The target is a DUF1257 domain-containing protein from a Chloroflexota bacterium.

Target sequence: MSHFTRVRTQFRDLDRMRTALVDLGYTVEEGAVRGYQGRQEKADIVVRTDTDFDIGFRREGESVIMVGDFWGLRINRSEFLQQVTQRYAYLTVSEQAAANGWQMTTEEVQEDGSIRLVMQRWA

Starting nanobody, numbered sequentially along the chain: QVQLQESGGGLVQAGGSLRLSCKASGITYDIYVMTWYRQAPGKERELVALIFLSGTSATVDSVKGRFTISRDNVQNTVYLEMNNLKPEDTAVYYCNAQDLLTDEDYWGQGTQVTVSS

The two are predicted to dock like this:
């Protein structure tokens, strides 16, 4: 049986989402999200996995909906969303900083995996 | 809805230290980015430091090595540890939280930091 799940997300900018997903190492396409037993659902962003199951993102009104058959995926949904949201937030801040004349550069990678950045004015 | 309250400001001599806190309340979702700004008399508000939910942080180069930002996601509180303070650090310090869903900002009331020579 198909078990497509649809989840409303915090995302507002699909282009930034595409960039975030690519930065995280995902293969990203347009088209149909594949689910259990060959079921499909259209999405604006399709994240391909190593399986026959995809994760999709689709704009519905002002919201972005995540769609997928998560029973068939090897990806933890909560961890996936958290990673994508964190990268999306980083890109948002980086774009705002650049618009105000700041560049963010890595100073140090912490033991817990977090990063200490420095913001410098462009010369 | 979301409310931010800064604390920890005060008067300190040059070379001294202060720890600012910003507690967020009225939260129904994760706050992914929290930022400290400051505004000195007669100057524009300027960015000081920011921190992501993951703990990844950024500071402006003018305070690098002196200021450290951190957060406690359980208490929804962000800290700014300020060391080796200089008179030029004198300002009202503001906390900001950015809501990614609505693209809206929330601001605190500010806390005064005064560094005497």
């Amino acid at each position: 049986m198909s078990h497509f799940t649809r989840v409303r997300t915090q995302f507002r900018d699909l282009d930034r989402m595409r960039t975030a997903l690519v930065d995280l190492g995902y293969t990203v396409e347009e088209g149909a999200v594949r689910g259990y037993q060959g079921r499909q659902e259209k999405a604006d962003i399709v994240v391909r996995t190593d399986t026959d199951f995809d994760i999709g993102f689709r704009r519905e009104g002002e919201s972005v909906i995540m769609v997928g058959d998560f029973w068939g995926l090897r990806i933890n949904r909560s961890e996936f969303l958290q990673q994508v949201t964190q990268r999306y937030a980083y890109l948002t801040v980086s774009e705002q900083a650049a618009a105000n004349g700041w560049q963010m550069t890595t100073e140090e990678v912490q033991e817990d995996g977090s990063i200490r950045l420095v913001m410098q004015r462009w010369a | 809805q979301v409310q931010l309250q800064e604390s920890g400001g005060g008067l300190v001599q040059a070379g001294g230290s202060l720890r600012l806190s910003c507690k967020a309340s009225g939260i129904t979702y994760d706050i992914y980015v929290m930022t400290w700004y400051r505004q000195a008399p007669g100057k524009e508000r300027e960015l000081v430091a920011l921190i992501f939910l993951s703990g990844t942080s950024a500071t402006v180069d003018s305070v690098k090595g002196r200021f450290t930002i951190s957060r406690d996601n359980v208490q929804n509180t962000v800290y700014l540890e300020m060391n080796n303070l200089k008179p030029e650090d004198t300002a009202v310090y503001y906390c900001n939280a950015q809501d990614l869903l609505t693209d809206e900002d929330y601001w605190g009331q500010g806390t005064q930091v005064t560094v005497s020579s």

Every structure and outcome here is a computed prediction, not a laboratory measurement.

## Variant 1: S57T

S57T leaves predicted binding about the same. The binder's Ser57, in CDR2, hydrogen bonds backbone to backbone with Ile115 and Leu117 in a target strand. Threonine keeps this pairing, which does not directly involve the side chain. The starting sequence remains the working design.

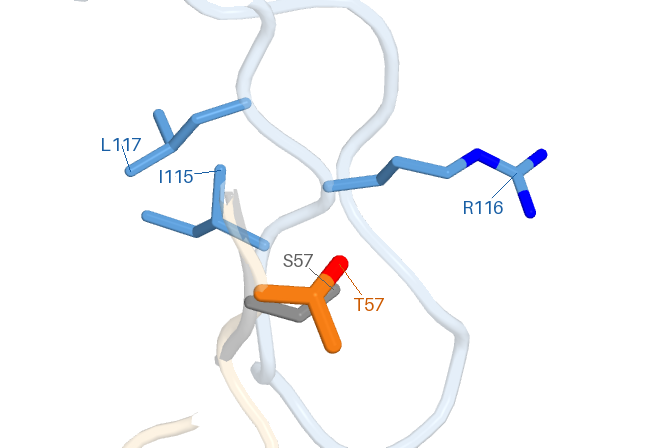
S57T beside target Ile115, Arg116 and Leu117, with the old side chain in gray, the new one in orange and target residues in blue. In every panel, a dashed line is a polar contact in that particular model; a bond that most other predictions lack is treated as absent in the text.

## Variant 2: D103S

With D103S, the modelled interaction is essentially unchanged. The binder's Asp103, in CDR3, only grazes target Arg12, and serine finds no consistent partner. The aspartate seems to contribute little here, and the substitution is not kept.

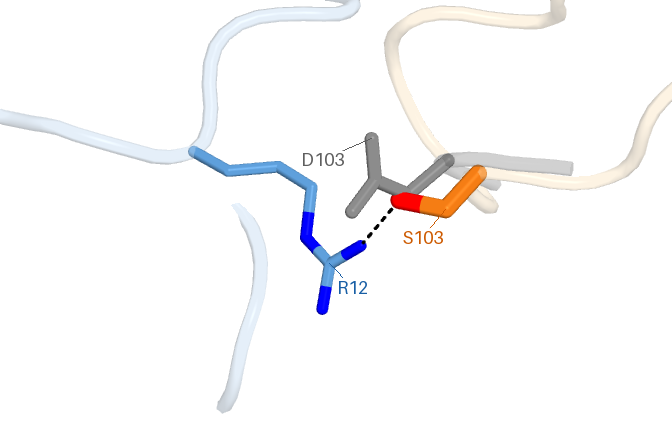
D103S with target Arg12.

## Variant 3: L100P

L100P is predicted to strengthen binding. In CDR3, proline rests against the target's helical Ala89, as leucine did. Elsewhere, binder Gln98 gains a hydrogen bond to target Gln96, while binder Tyr32 loses contact with target Thr85, and binder Leu50 and Val60 with target Met119.

Proline restricts the backbone, so it may hold the loop in a shape that suits the helix. This variant becomes the working design.

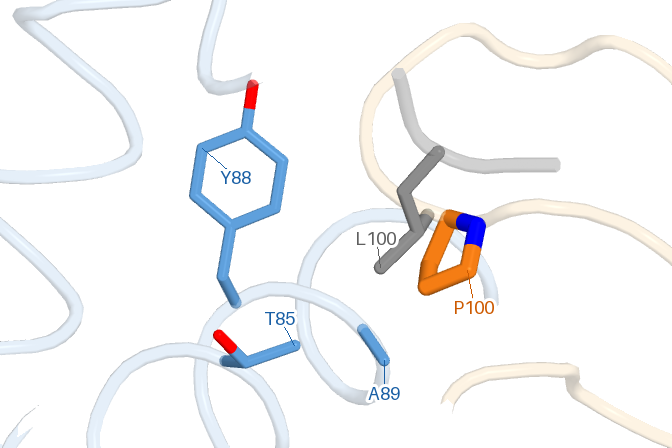
L100P near target Thr85, Tyr88 and Ala89.

## Variant 4: S57T

Added to the Pro100 design, S57T scores about level with it. The backbone bonds to target Ile115 and Leu117 persist. A salt bridge appears between the binder's framework Lys64 and target Glu107, but brings no evident benefit, and Ser57 stays.

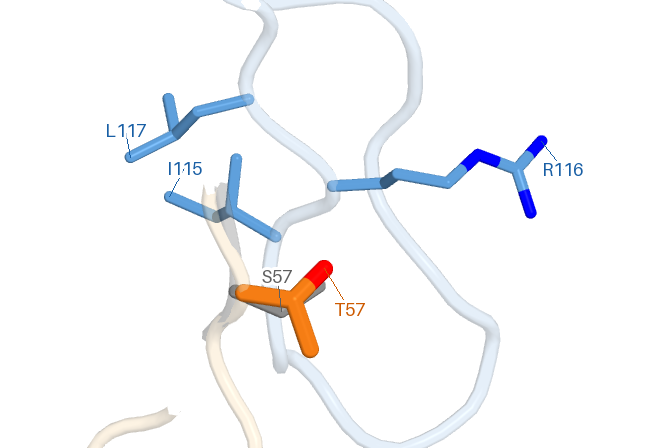
S57T alongside target Ile115, Arg116 and Leu117.

## Variant 5: S54N

S54N makes no clear difference to predicted binding. The binder's Ser54, in CDR2, brushes target Gln86 and Ser114, whereas the longer asparagine lies against Gln86 and hydrogen bonds to it. A new polar bond may only repay the cost of displacing water. The working design is unchanged.

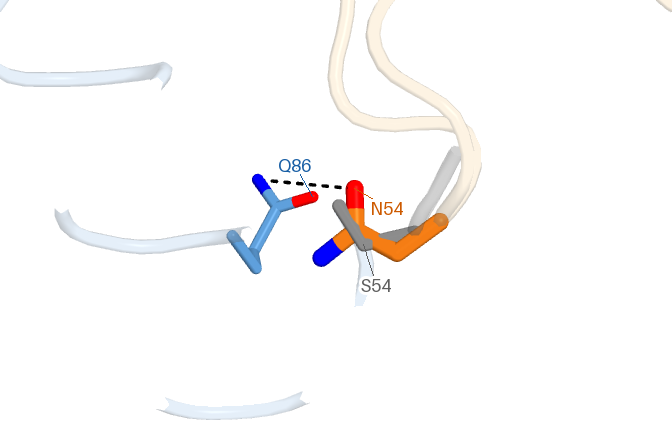
S54N with target Gln86.

## Variant 6: L101S

The modelled interaction gets much weaker with L101S. In the working design, CDR3's Leu101 nestles against target Gln10, Phe11 and Tyr88. Serine still touches Gln10 and hydrogen bonds to its backbone, but reaches neither aromatic ring. The new bond apparently cannot replace the lost hydrophobic contact, so leucine stays.

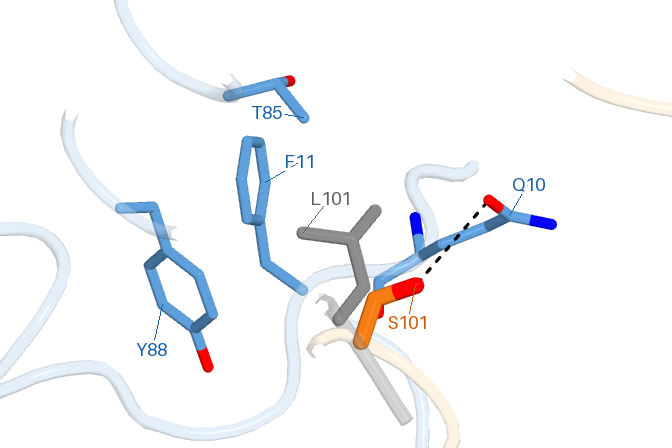
L101S among target Gln10, Phe11, Thr85 and Tyr88.

## Variant 7: S57W

S57W scores below the working design. Tryptophan preserves the backbone pairing and leans on target Arg116. Other contacts appear too, including the bridge from binder Lys64 to target Glu107, but binder Thr56 loses its hydrogen bond to the backbone of target Ile115. Since serine and threonine both fit, the bulky ring may be disturbing the paired strands. It is not carried forward.

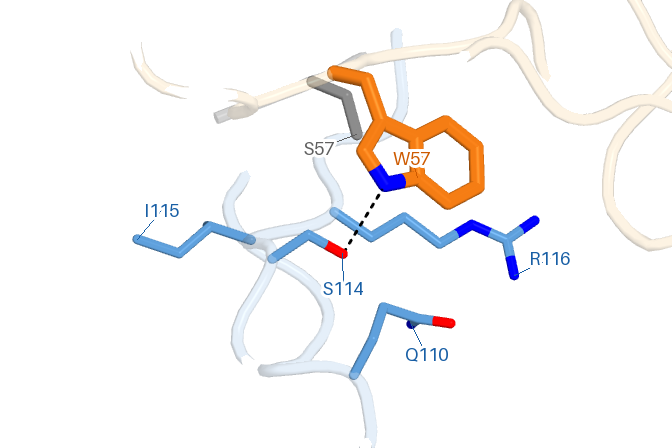
S57W near target Gln110, Ser114, Ile115 and Arg116.

## Variant 8: T56V

T56V is predicted to weaken binding. The binder's Thr56, in CDR2, both touches target Ile115 and hydrogen bonds to its backbone. Valine has nearly the same shape and contacts Ile115 and Leu117, but lacks the hydroxyl. This suggests that a polar group suits the strand's edge better than extra hydrophobic surface, and threonine is retained.

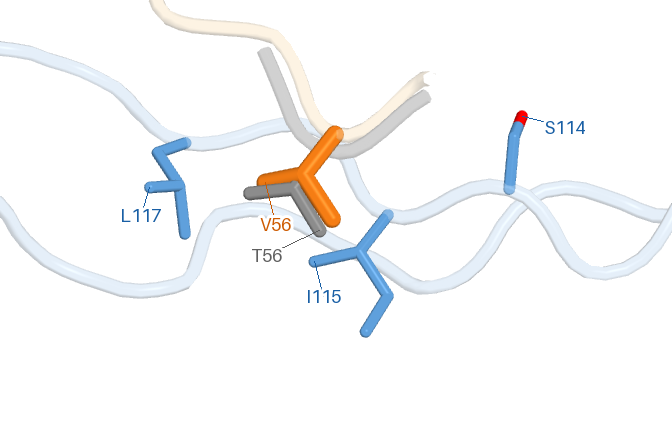
T56V beside target Ser114, Ile115 and Leu117.

## Variant 9: S57V+D103W

Together, S57V+D103W score far below the working design. Binder Val57 keeps the backbone pairing and adds contact with target Arg116. Binder Trp103 lies against target Gln96, where aspartate only skimmed Thr92 and Gln96. Both substitutions put hydrophobic groups beside polar residues, but the contacts do not explain so large a drop, and neither can be blamed alone. Both are dropped.

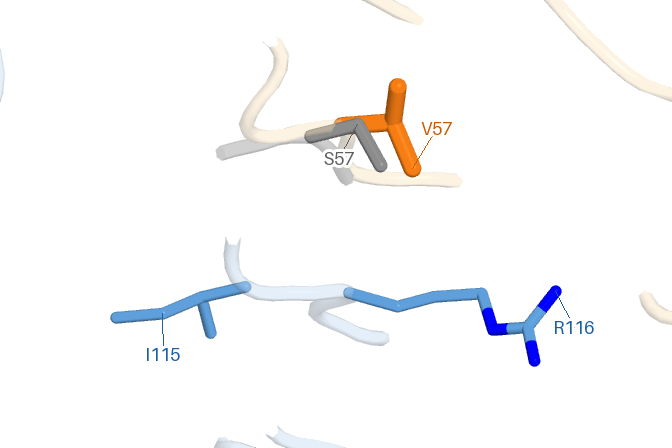
The S57V substitution with target Ile115 and Arg116.

## Variant 10: D103E

D103E makes the modelled interaction stronger. Binder Asp103 had only marginal contact with target Thr92 and Gln96. Glutamate rests on Thr92, hydrogen bonds to Gln96 and forms a salt bridge with target Arg16. Binder Pro100 also meets Thr92, and binder Lys64 bridges to target Glu107.

The charge is the same, so the gain probably comes from reach: an extra methylene carries the carboxylate to its partners. The working design now holds L100P+D103E.

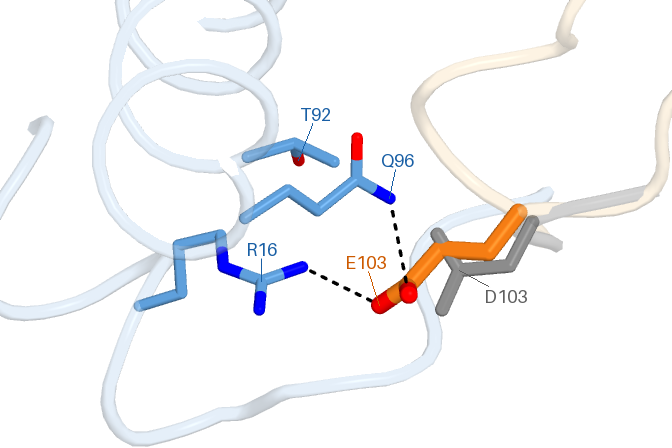
D103E with target Arg16, Thr92 and Gln96.

## Variant 11: L101D

Predicted binding falls sharply with L101D. Binder Leu101 contacts target Gln10, Phe11, Thr85 and Tyr88, and aspartate keeps only Gln10 and Phe11. Binder Glu103 also loses its contacts with target Arg16 and Thr92. As with serine, a polar side chain seems a poor match for this aromatic patch, and leucine may help position the rest of the loop. Leu101 remains.

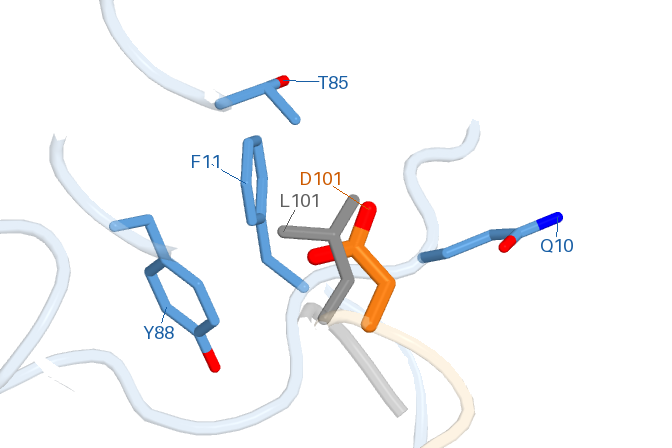
L101D among target Gln10, Phe11, Thr85 and Tyr88.

## Variant 12: G55R

G55R scores about the same as the working design. The binder's Gly55, in CDR2, hardly meets target Ser114 and Ile115. Arginine contacts Ser114, hydrogen bonds to the backbone of target Asp112 and pairs its own backbone with Ile115. Meanwhile, binder Thr56 loses its bond to Ile115, so gains and losses may cancel. Glycine is kept.

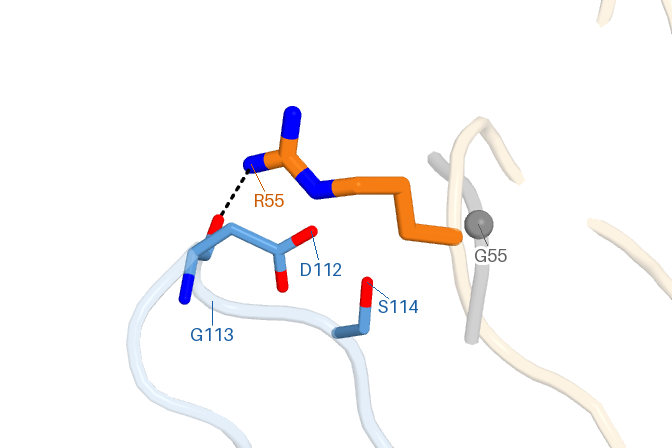
G55R near target Asp112, Gly113 and Ser114.

## Variant 13: S57T+D99N

The combination S57T+D99N is predicted to strengthen binding. Binder Thr57 makes the same backbone bonds to target Ile115 and Leu117 as serine. In CDR3, Asp99 had no lasting partner, while Asn99 hydrogen bonds to target Gln10.

An amide can donate hydrogen bonds as well as accept them, which may suit glutamine. S57T alone was neutral in earlier backgrounds, but D99N is not tested alone, so the gain belongs to the pair. Both join the working design.

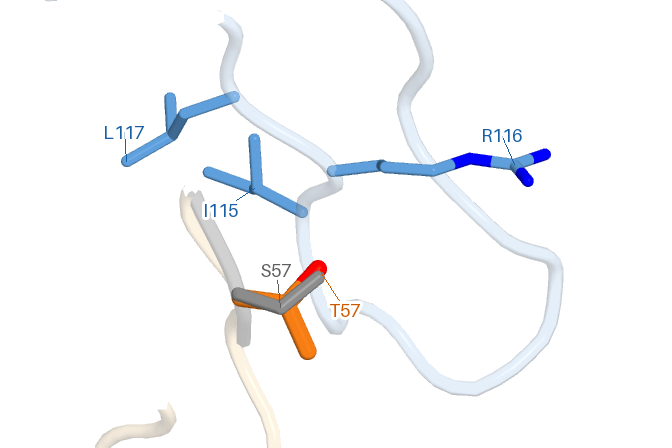
The S57T substitution beside target Ile115, Arg116 and Leu117.

## Variant 14: I31D

The modelled interaction holds steady with I31D. The binder's Ile31, in CDR1, is only just within reach of target Gln10, and aspartate makes no regular contact, so the position appears peripheral. Binder Phe52 gains contact with target Met104, and binder Thr56 loses its bond to target Ile115. Losing that bond evidently does not always carry a net cost. Ile31 stays.

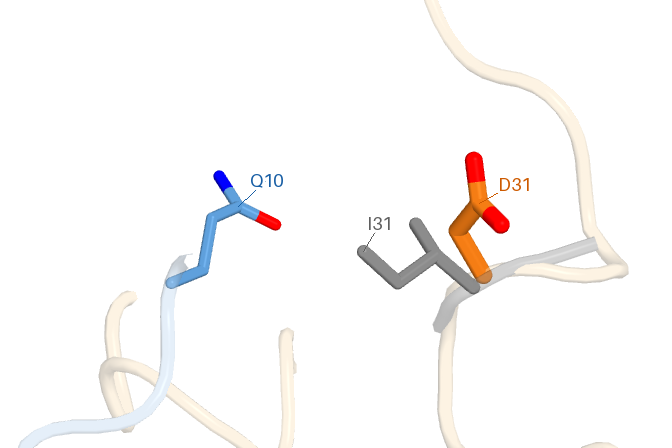
I31D with target Gln10.

## Variant 15: I31L+T102R

I31L+T102R weakens predicted binding. Binder Leu31 remains at the fringe, grazing target Gln10 and Thr85. In CDR3, Thr102 sat against target Gln10 and Arg12; arginine keeps the Gln10 contact but brings a positive charge close to Arg12. The bond from binder Thr56 to target Ile115 is also lost. Repulsion is a plausible cause, though the substitutions are not separated, and neither is kept.

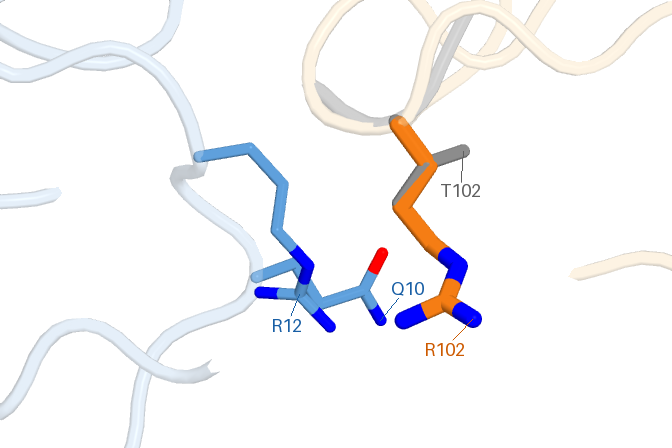
The T102R substitution near target Gln10 and Arg12.

## Variant 16: A58W+Q98T

With A58W+Q98T, the modelled interaction gets weaker. The binder's Ala58, in CDR2, touches target Leu117 and Met119, and tryptophan extends this to Val93, Ser94 and Met104. In CDR3, the shorter Thr98 gives up glutamine's hydrogen bond to target Gln96. The links from binder Thr56 to target Ile115 and binder Lys64 to target Glu107 also break.

Crowding by the ring, the lost bond to Gln96, or both could be responsible. The working design stays as it is.

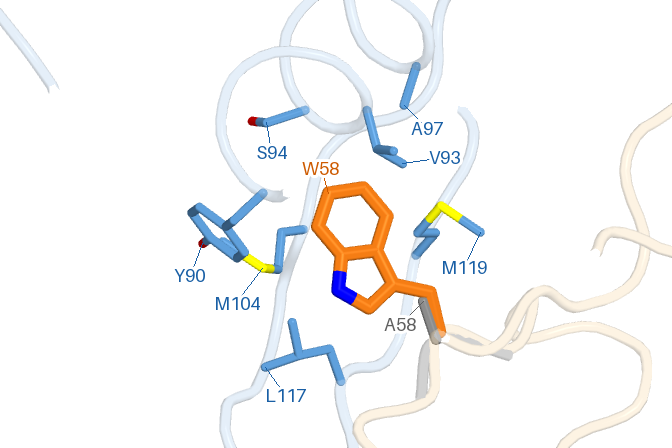
The A58W substitution among target Tyr90, Val93, Ser94, Ala97, Met104, Leu117 and Met119.

## Variant 17: T102G

T102G scores far below the working design. Glycine keeps only a trace of binder Thr102's contact with target Gln10 and Arg12. Next door, binder Glu103 loses its hold on target Arg16, Thr92 and Gln96. Glycine's flexibility may loosen the loop, so that the cost spreads beyond the missing side chain. Threonine is retained.

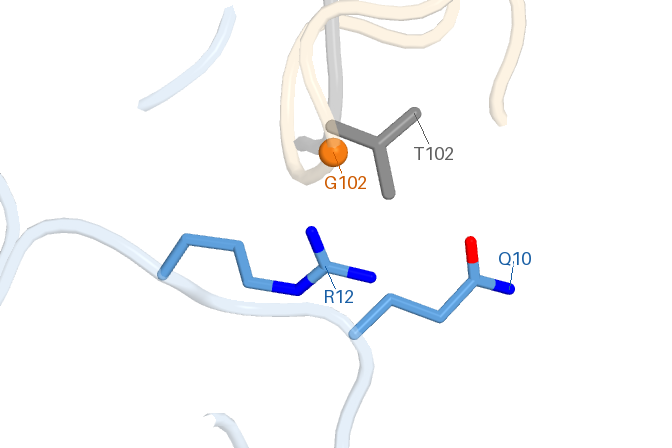
T102G with target Gln10 and Arg12.

## The final design

The best design overall is variant 13, carrying S57T+D99N+L100P+D103E. It scores far above the starting nanobody, and its interface is predicted with confidence.

Final sequence: QVQLQESGGGLVQAGGSLRLSCKASGITYDIYVMTWYRQAPGKERELVALIFLSGTTATVDSVKGRFTISRDNVQNTVYLEMNNLKPEDTAVYYCNAQNPLTEEDYWGQGTQVTVSS

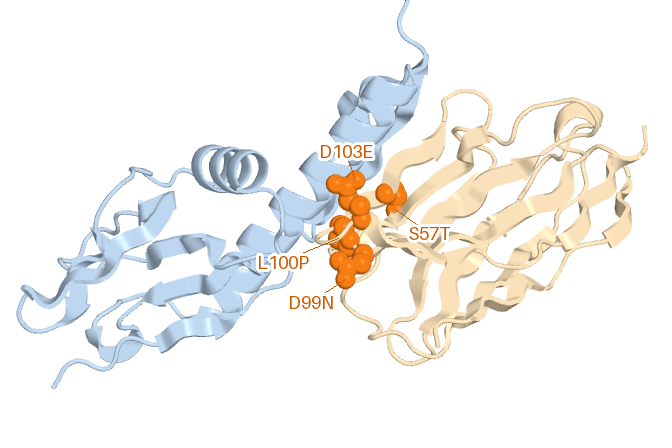
The final complex, with the target in pale blue, the binder in pale orange and side chains that differ from the start as orange spheres.

## What this target wants

The predictions favor a binder that pairs its backbone, at positions 57, 59 and 61, with the target strand from Ile115 to Met119. They prefer threonine to valine at binder position 56, and serine or threonine to tryptophan at 57. Nearby, binder Val33, Leu47, Leu50, Phe52, Ala58 and Val60 cover a hydrophobic surface that includes target Ala89, Tyr90, Val93, Trp102, Leu117 and Met119, though of these binder positions only 58 is varied.

The clearest predicted gains come in CDR3: proline at 100 against the target helix, and glutamate at 103, long enough to reach target Arg16 and Gln96. Between them, the models favor hydrophobic Leu101 against target Phe11 and Tyr88, and compact, uncharged Thr102 beside target Gln10 and Arg12. Binder Gln98 and Asn99 offer amides to target Gln96 and Gln10, although their individual worth is not isolated.

The predictions argue most strongly against a small polar or acidic residue at binder position 101 and glycine at 102. More tentatively, they disfavor a positive charge beside target Arg12 and tryptophan at binder positions 58 or 103. The substitutions tried alone at binder positions 31, 54 and 55 leave predicted binding much the same, even when they add contacts.